The surface that this binder covered, on a 5'-deoxynucleotidase from Deferribacterales, was mostly helical, with exposed aromatic and aliphatic side chains bordered by amides and arginines. The binder was a helical minibinder of 94 residues.

Target sequence: MFDLEKVVHFFFEAGILQKMQRTGNIFLGTGNQTVASHSFRVAIIAYVLSRILKADSYKVVITALFHDIEESRTGDLNYLQQMYVKSEDEKALMDVIKGLPVEGEVKDFIKEYEGLNTLESQIVKDADTLELILFLKEELDKGNAQAKNWIDAAKRRLITDIARDLCSYIENGHYYDWWYGIRNDWENGSKKW

Starting binder: GKEEEEQAIEDVVKSMTELPKDQQKIMLDTLERFSEMKKAGASAQELEAYLLEAFEKIKDMTNLRWALAFALQMIAEYAPAEKVVKALREAYNQ

Structure prediction before any mutation:
Amino acid sequence: MFDLEKVVHFFFEAGILQKMQRTGNIFLGTGNQTVASHSFRVAIIAYVLSRILKADSYKVVITALFHDIEESRTGDLNYLQQMYVKSEDEKALMDVIKGLPVEGEVKDFIKEYEGLNTLESQIVKDADTLELILFLKEELDKGNAQAKNWIDAAKRRLITDIARDLCSYIENGHYYDWWYGIRNDWENGSKKW
Amino acid sequence: GKEEEEQAIEDVVKSMTELPKDQQKIMLDTLERFSEMKKAGASAQELEAYLLEAFEKIKDMTNLRWALAFALQMIAEYAPAEKVVKALREAYNQ
Repeated sequence: MFDLEKVVHFFFEAGILQKMQRTGNIFLGTGNQTVASHSFRVAIIAYVLSRILKADSYKVVITALFHDIEESRTGDLNYLQQMYVKSEDEKALMDVIKGLPVEGEVKDFIKEYEGLNTLESQIVKDADTLELILFLKEELDKGNAQAKNWIDAAKRRLITDIARDLCSYIENGHYYDWWYGIRNDWENGSKKW
Repeated sequence: GKEEEEQAIEDVVKSMTELPKDQQKIMLDTLERFSEMKKAGASAQELEAYLLEAFEKIKDMTNLRWALAFALQMIAEYAPAEKVVKALREAYNQ
């Protein structure tokens, strides 16, 4: 029988990510993206990519949801901390998932993800990178020209051809295009009420 | 690798040169002090405190804030602070 008290403790611990500000936002002075909201969009992107590429959707979605779970213990290390403090990410991950029903599966999925040598690992990595690019594009379109330099650096990390193609669509469009089309229909009466 | 380091340095130089000259000076001076503190053995806490103070002083200069953050990210991932500062100084004096 699983230790249900430990399972509930994990549910509360995972909830800390909903309140944890992404470290980059502090220095950039913009956005209220949390670790959880980042992970949510990564999972959405990873799922869609897995369907296009006919990969294991279960593996990529679970991997995306858990890829930053250890940050409940380590925090979201900023670039300063990365230069001077080695994170004990593996130990933190194991401490978070120890004794949970999902321990073995999550451990294996994250280890595979860190290896970056499977289609599923590359999908999740590309989803993580595309999520950042989407955030940066939103900032670029709101008038922050420096976001372009961030996008140019980030897109060089993309692995799959489909992710590079998606990046081109992101760069060539506008973040509100999806909404502008809906609003335009309502305001111009082309869509009946 | 060395190609990634060179690309990161080029990216940071481009980011700085897009700023007004007075903001380029602030960015360069901040990173020179940061690099000197690292070389002198400053702790991670001392470096973090310095940069938080520096970012507070420029909080209303969005482009400068983003360019400085970009440089620090490139230093963290790809290129030594000393090399980045040298390249920025050369570009600033052009």

All structures and binding effects here were computed, and would take experiments to confirm.

At the start, binder helix 1 ran along a polar edge formed by target Q146, N149 and R156, while helices 2 and 3 covered target L80 and Y84. Helix 4 set W66 among many target residues, including L28, L136 and W150. Each variant was made from the current lead, the best design up to that point, and compared with it.

Judged against the starting design, the S15->M + Q73->E variant had a far looser predicted hold on the target. In helix 1, binder S15 had hydrogen bonded to target Q146, whereas methionine rested against target N149. In helix 4, binder Q73 had lain against target Y79 and W150; glutamate kept W150 and formed a salt bridge with target R157, but lost Y79. The new charge pair apparently could not repay the losses, though neither change could be blamed alone.

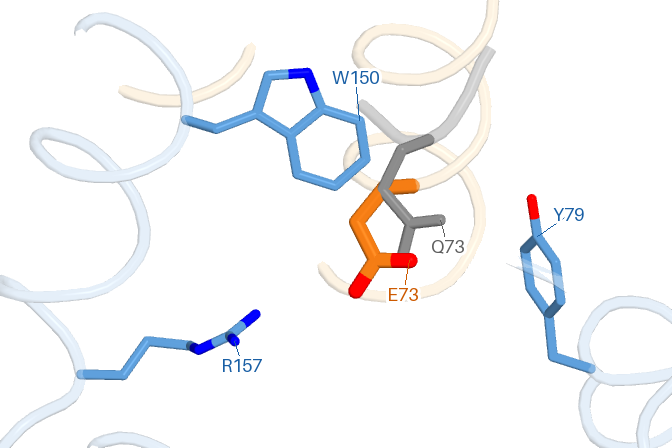
Binder Q73->E beside target Y79, W150 and R157, with the old side chain gray, the new one orange and target residues blue. The close-ups each come from a single predicted structure, whose polar contacts are dashed; the text goes by what most predictions agree on, which may be fewer bonds.

Carrying A44->L + L47->S, the binder was predicted to bind better than the starting design. Both positions lay in helix 3 and had touched only target Y84. The longer leucine at 44 reached target L80 and Q81 as well, while serine at 47 met L80 and Y84 and hydrogen bonded to the tyrosine. The backbone of binder A42 also gained a hydrogen bond to Y84. This plausibly suited a tyrosine, which offers both a ring to cover and a hydroxyl to pair with. The variant became the current lead.

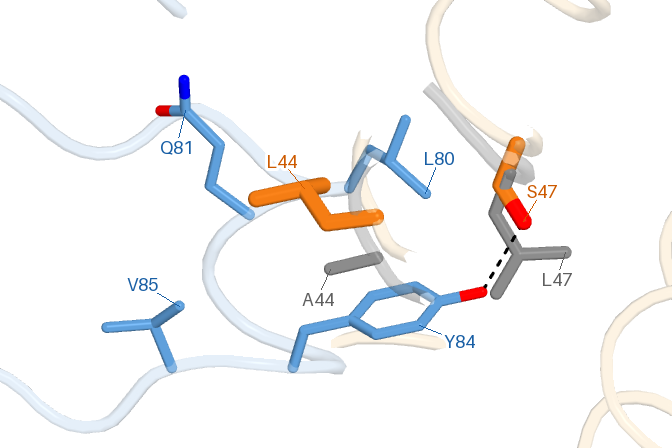
Binder A44->L + L47->S with target L80, Q81, Y84 and V85.

With Q73->I included, the binder was expected to track the current lead closely. Isoleucine lay against target Y79 and W150 as glutamine had, while binder A42 lost its bond to target Y84 and binder A67 left target Q146. Simply making position 73 nonpolar seemed insufficient, and glutamine stayed.

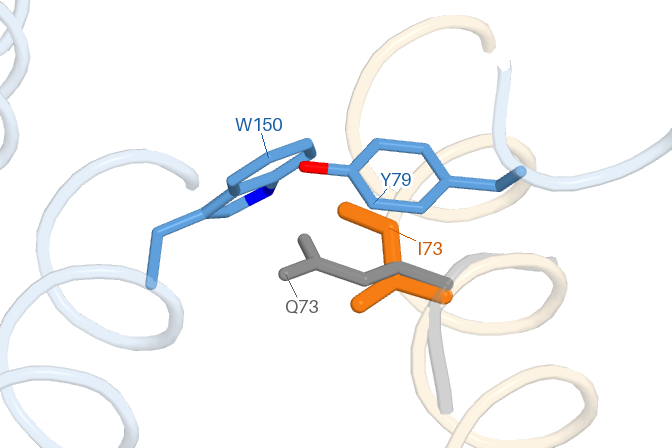
Binder Q73->I with target Y79 and W150.

With A67->Q + A69->I, the predictions had the binder holding the target far less avidly. These helix 4 alanines had touched target Q146 and W150, respectively. The variant could not be placed reliably on the target, so its new contacts were unknown. Larger side chains may have crowded a closely fitting helix, but either change could have been responsible.

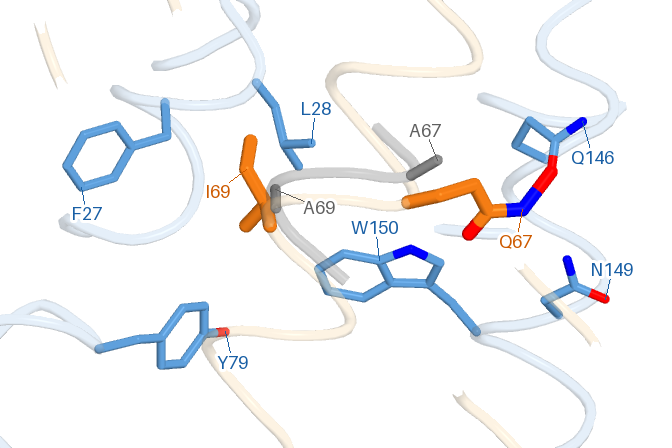
Binder A67->Q + A69->I with target F27, L28, Y79, Q146, N149 and W150.

The pair E48->L + F70->M made the modelled binder bind worse. In helix 3, leucine at 48 touched target L80 just as glutamate had. In helix 4, binder F70 had spanned target N149, W150 and A153, and methionine no longer reached A153. A flexible chain may have covered this patch less fully than a broad ring, although the loss of charge at 48 could also have mattered.

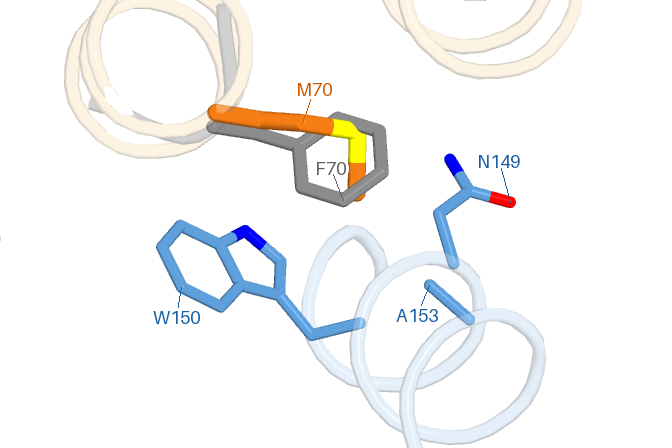
Binder F70->M with target N149, W150 and A153.

Set against the current lead, the R65->F variant had a much looser computed grip. Binder R65, in helix 4, had lain against target F27 and L28 and hydrogen bonded to the L28 backbone. Phenylalanine, whose side chain cannot donate such a bond, kept only F27. Neighbouring binder W66 also lost its hydrogen bonds to target L28 and W150, and binder A42 its bond to target Y84. The arginine therefore seemed to help seat more of the binder than its own side chain.

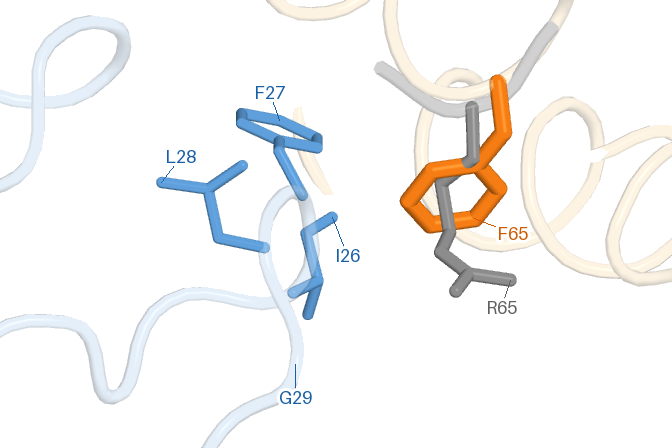
Binder R65->F with target I26, F27, L28 and G29.

Carrying D11->M, the binder was predicted to bind worse than the current lead. The helix 1 aspartate had formed a salt bridge with target R156, which methionine replaced with packing against A153 and R156. Binder R65 gained hydrogen bonds to the backbone of target I26 and F27, yet these did not compensate. An opposite charge was probably a better partner for R156 than a nonpolar chain.

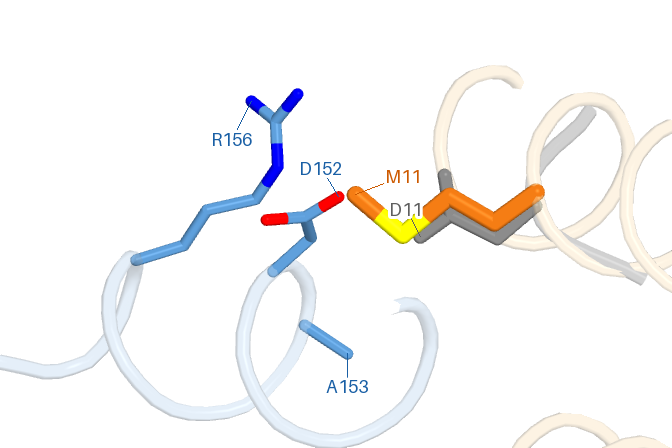
Binder D11->M with target D152, A153 and R156.

As long as F34->L + Q73->F was included, the binder was expected to underperform the current lead. In helix 2, binder F34 had covered target L80 and M83, and the smaller leucine reached only L80. Phenylalanine at 73 still met target Y79 and W150, but binder W66 lost its hydrogen bonds to target L28 and W150. Thinner coverage at 34, a rigid ring disturbing helix 4, or both might have caused the decline.

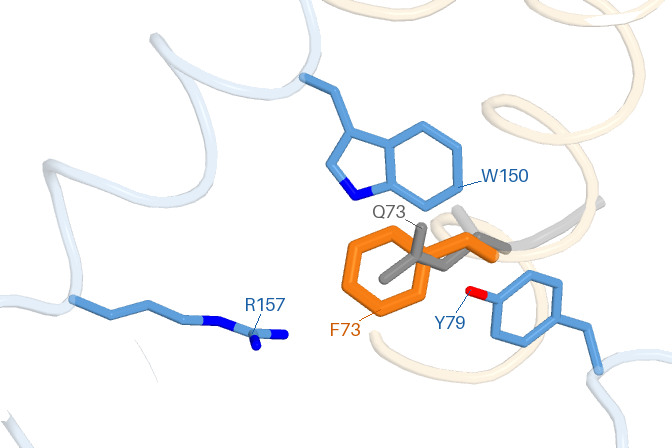
Binder Q73->F with target Y79, W150 and R157.

With S43->I + F70->Y, predicted binding was far less avid. Binder S43, in the loop before helix 3, had only grazed target Y84, while binder F70 had sat against target N149, W150 and A153. No dependable arrangement of the complex emerged, leaving no new contacts to explain the result. Tyrosine's extra hydroxyl may have lacked room or a partner, or the branched isoleucine may have strained the loop.

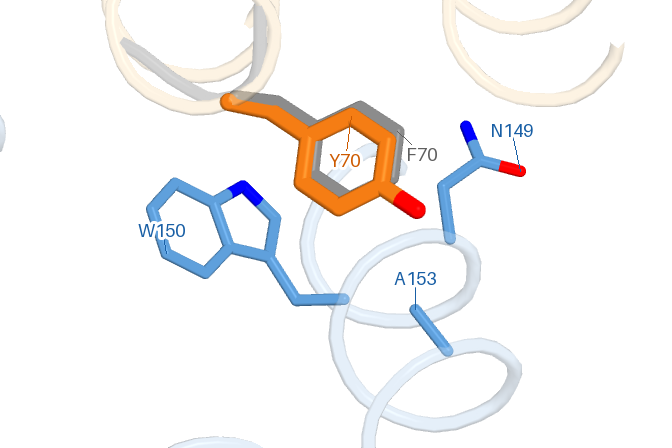
Binder F70->Y, laid onto the earlier design's pose, with target N149, W150 and A153.

The single change Q73->M made the modelled binder bind better. Methionine touched the same target residues as glutamine, Y79 and W150, so the contacts alone did not explain the gain. Its unbranched, sulfur-containing chain may have moulded itself to the two rings better than polar glutamine or branched isoleucine. This variant became the current lead, with M73 joining L44 and S47.

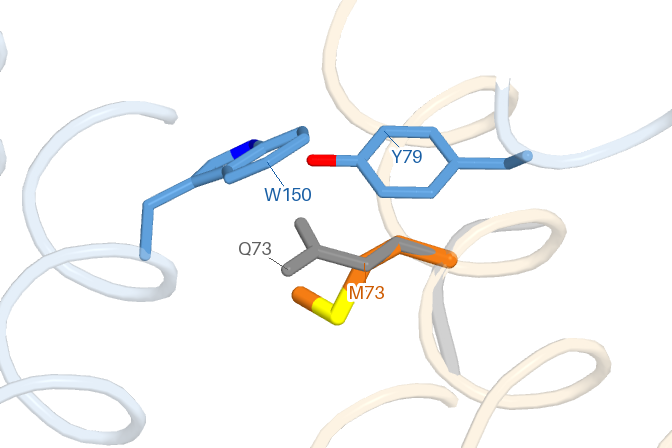
Binder Q73->M with target Y79 and W150.

Judged against that lead, the M16->F variant's predicted hold was neither firmer nor looser. This helix 1 position made no lasting contact with the target as either residue, which probably accounted for the tolerance. Small contact shifts elsewhere brought no net benefit, and the change was not kept.

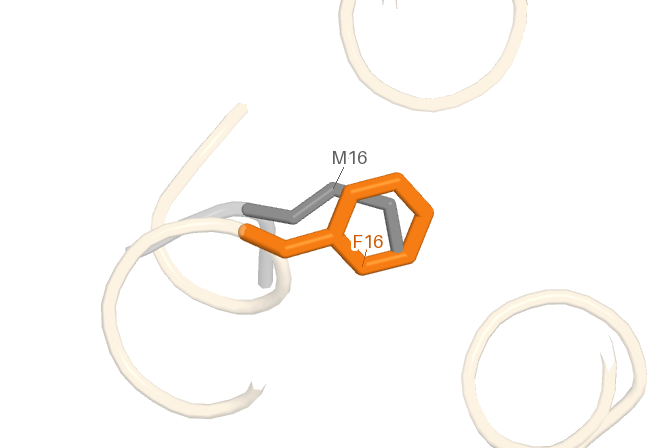
Binder M16->F, with no target residue near enough to draw.

Carrying T62->D + R65->D, the binder was computed to bind far worse than the current lead. In helix 4, binder T62 had brushed target N144, and binder R65 had rested on target F27 and L28. The variant's position on the target was too uncertain to read contacts from. Losing arginine's long side chain was a plausible cause, given the earlier result at 65, though the aspartate at 62 may have contributed.

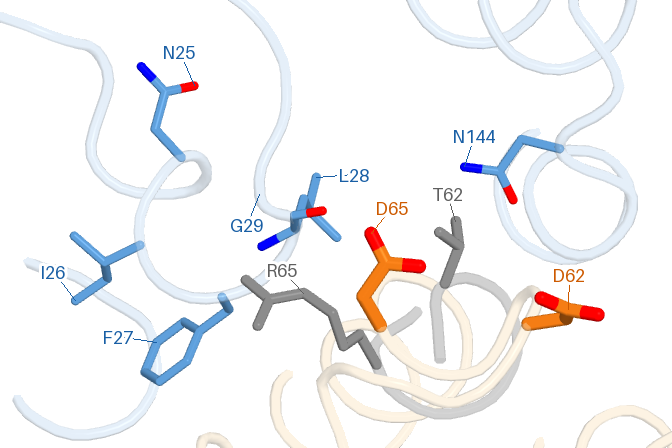
Binder T62->D + R65->D, laid onto the earlier design's pose, with target N25, I26, F27, L28, G29 and N144.

Once L44->E + M73->E was included, the binder was expected to fall far short of the current lead. Glutamate at 44 kept target Y84 but gave up L80 and Q81, and binder A42 lost its bond to Y84. Glutamate at 73 still touched target Y79 and W150. Both changes put charge against largely nonpolar surface, where shedding water is costly. That could explain why both variants containing E73 fared poorly, although neither tested it alone.

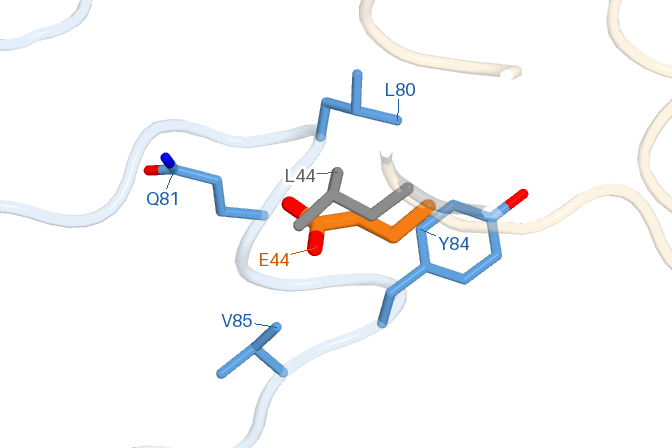
Binder L44->E with target L80, Q81, Y84 and V85.

With S47->L, the binder was predicted to bind the target less avidly. Restoring the original leucine preserved contact with target L80 and Y84 but removed the serine's hydrogen bond to Y84. This reversal isolated one half of the earlier helix 3 pair and suggested that serine contributed in its own right, probably through its hydroxyl. Serine was retained.

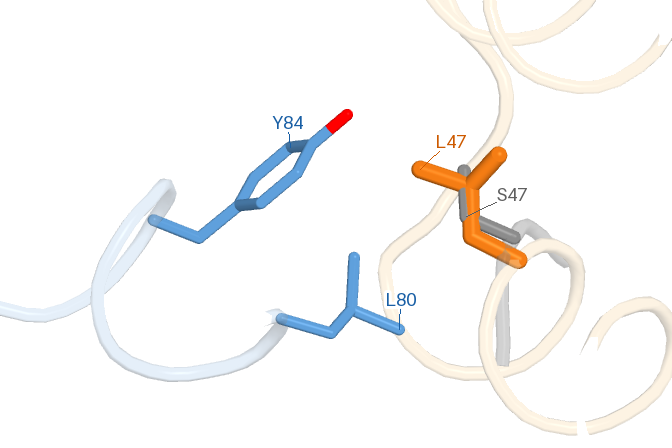
Binder S47->L with target L80 and Y84.

The change Q23->E left modelled binding essentially no different. Neither glutamine nor glutamate at this helix 2 position engaged the target consistently, so the added charge presumably had little to act on. The current lead stood.

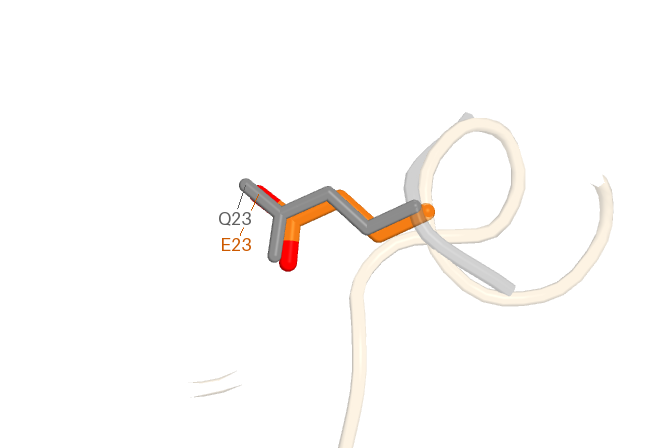
Binder Q23->E, with no target residue close enough to show.

The best design overall carried A44->L + L47->S + Q73->M. It was predicted to bind better than the start, and its interface was modelled with confidence.

Final binder: GKEEEEQAIEDVVKSMTELPKDQQKIMLDTLERFSEMKKAGASLQESEAYLLEAFEKIKDMTNLRWALAFALMMIAEYAPAEKVVKALREAYNQ

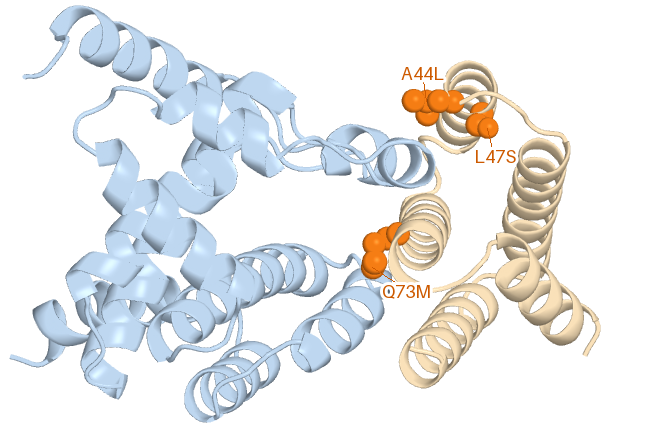
The final complex, with the target pale blue, the binder pale orange and the side chains changed from the start as orange spheres.

For this target, the predictions favored a binder centred on helix 4. There, W66 made the broadest contact, although it was never varied. Arginine was preferred at binder position 65, against target F27 and L28, and flexible, nonpolar methionine at 73, against target Y79 and W150. Around target L80 and Y84, the predictions favored a small hydrogen-bonding serine at binder position 47, accompanied by leucine at 44. On the polar edge, they favored aspartate at binder position 11, facing target R156.

Evidence from paired changes, which was less certain, supported keeping phenylalanine at binder positions 34 and 70 and alanine at 67 and 69, and avoiding negative charge at 44 and 73. Changes away from the interface, at 16 and 23, offered no predicted gain. The clearest thing to avoid was trading a side chain's hydrogen bond or salt bridge for nonpolar bulk, which weakened predicted binding at binder positions 11, 47 and 65.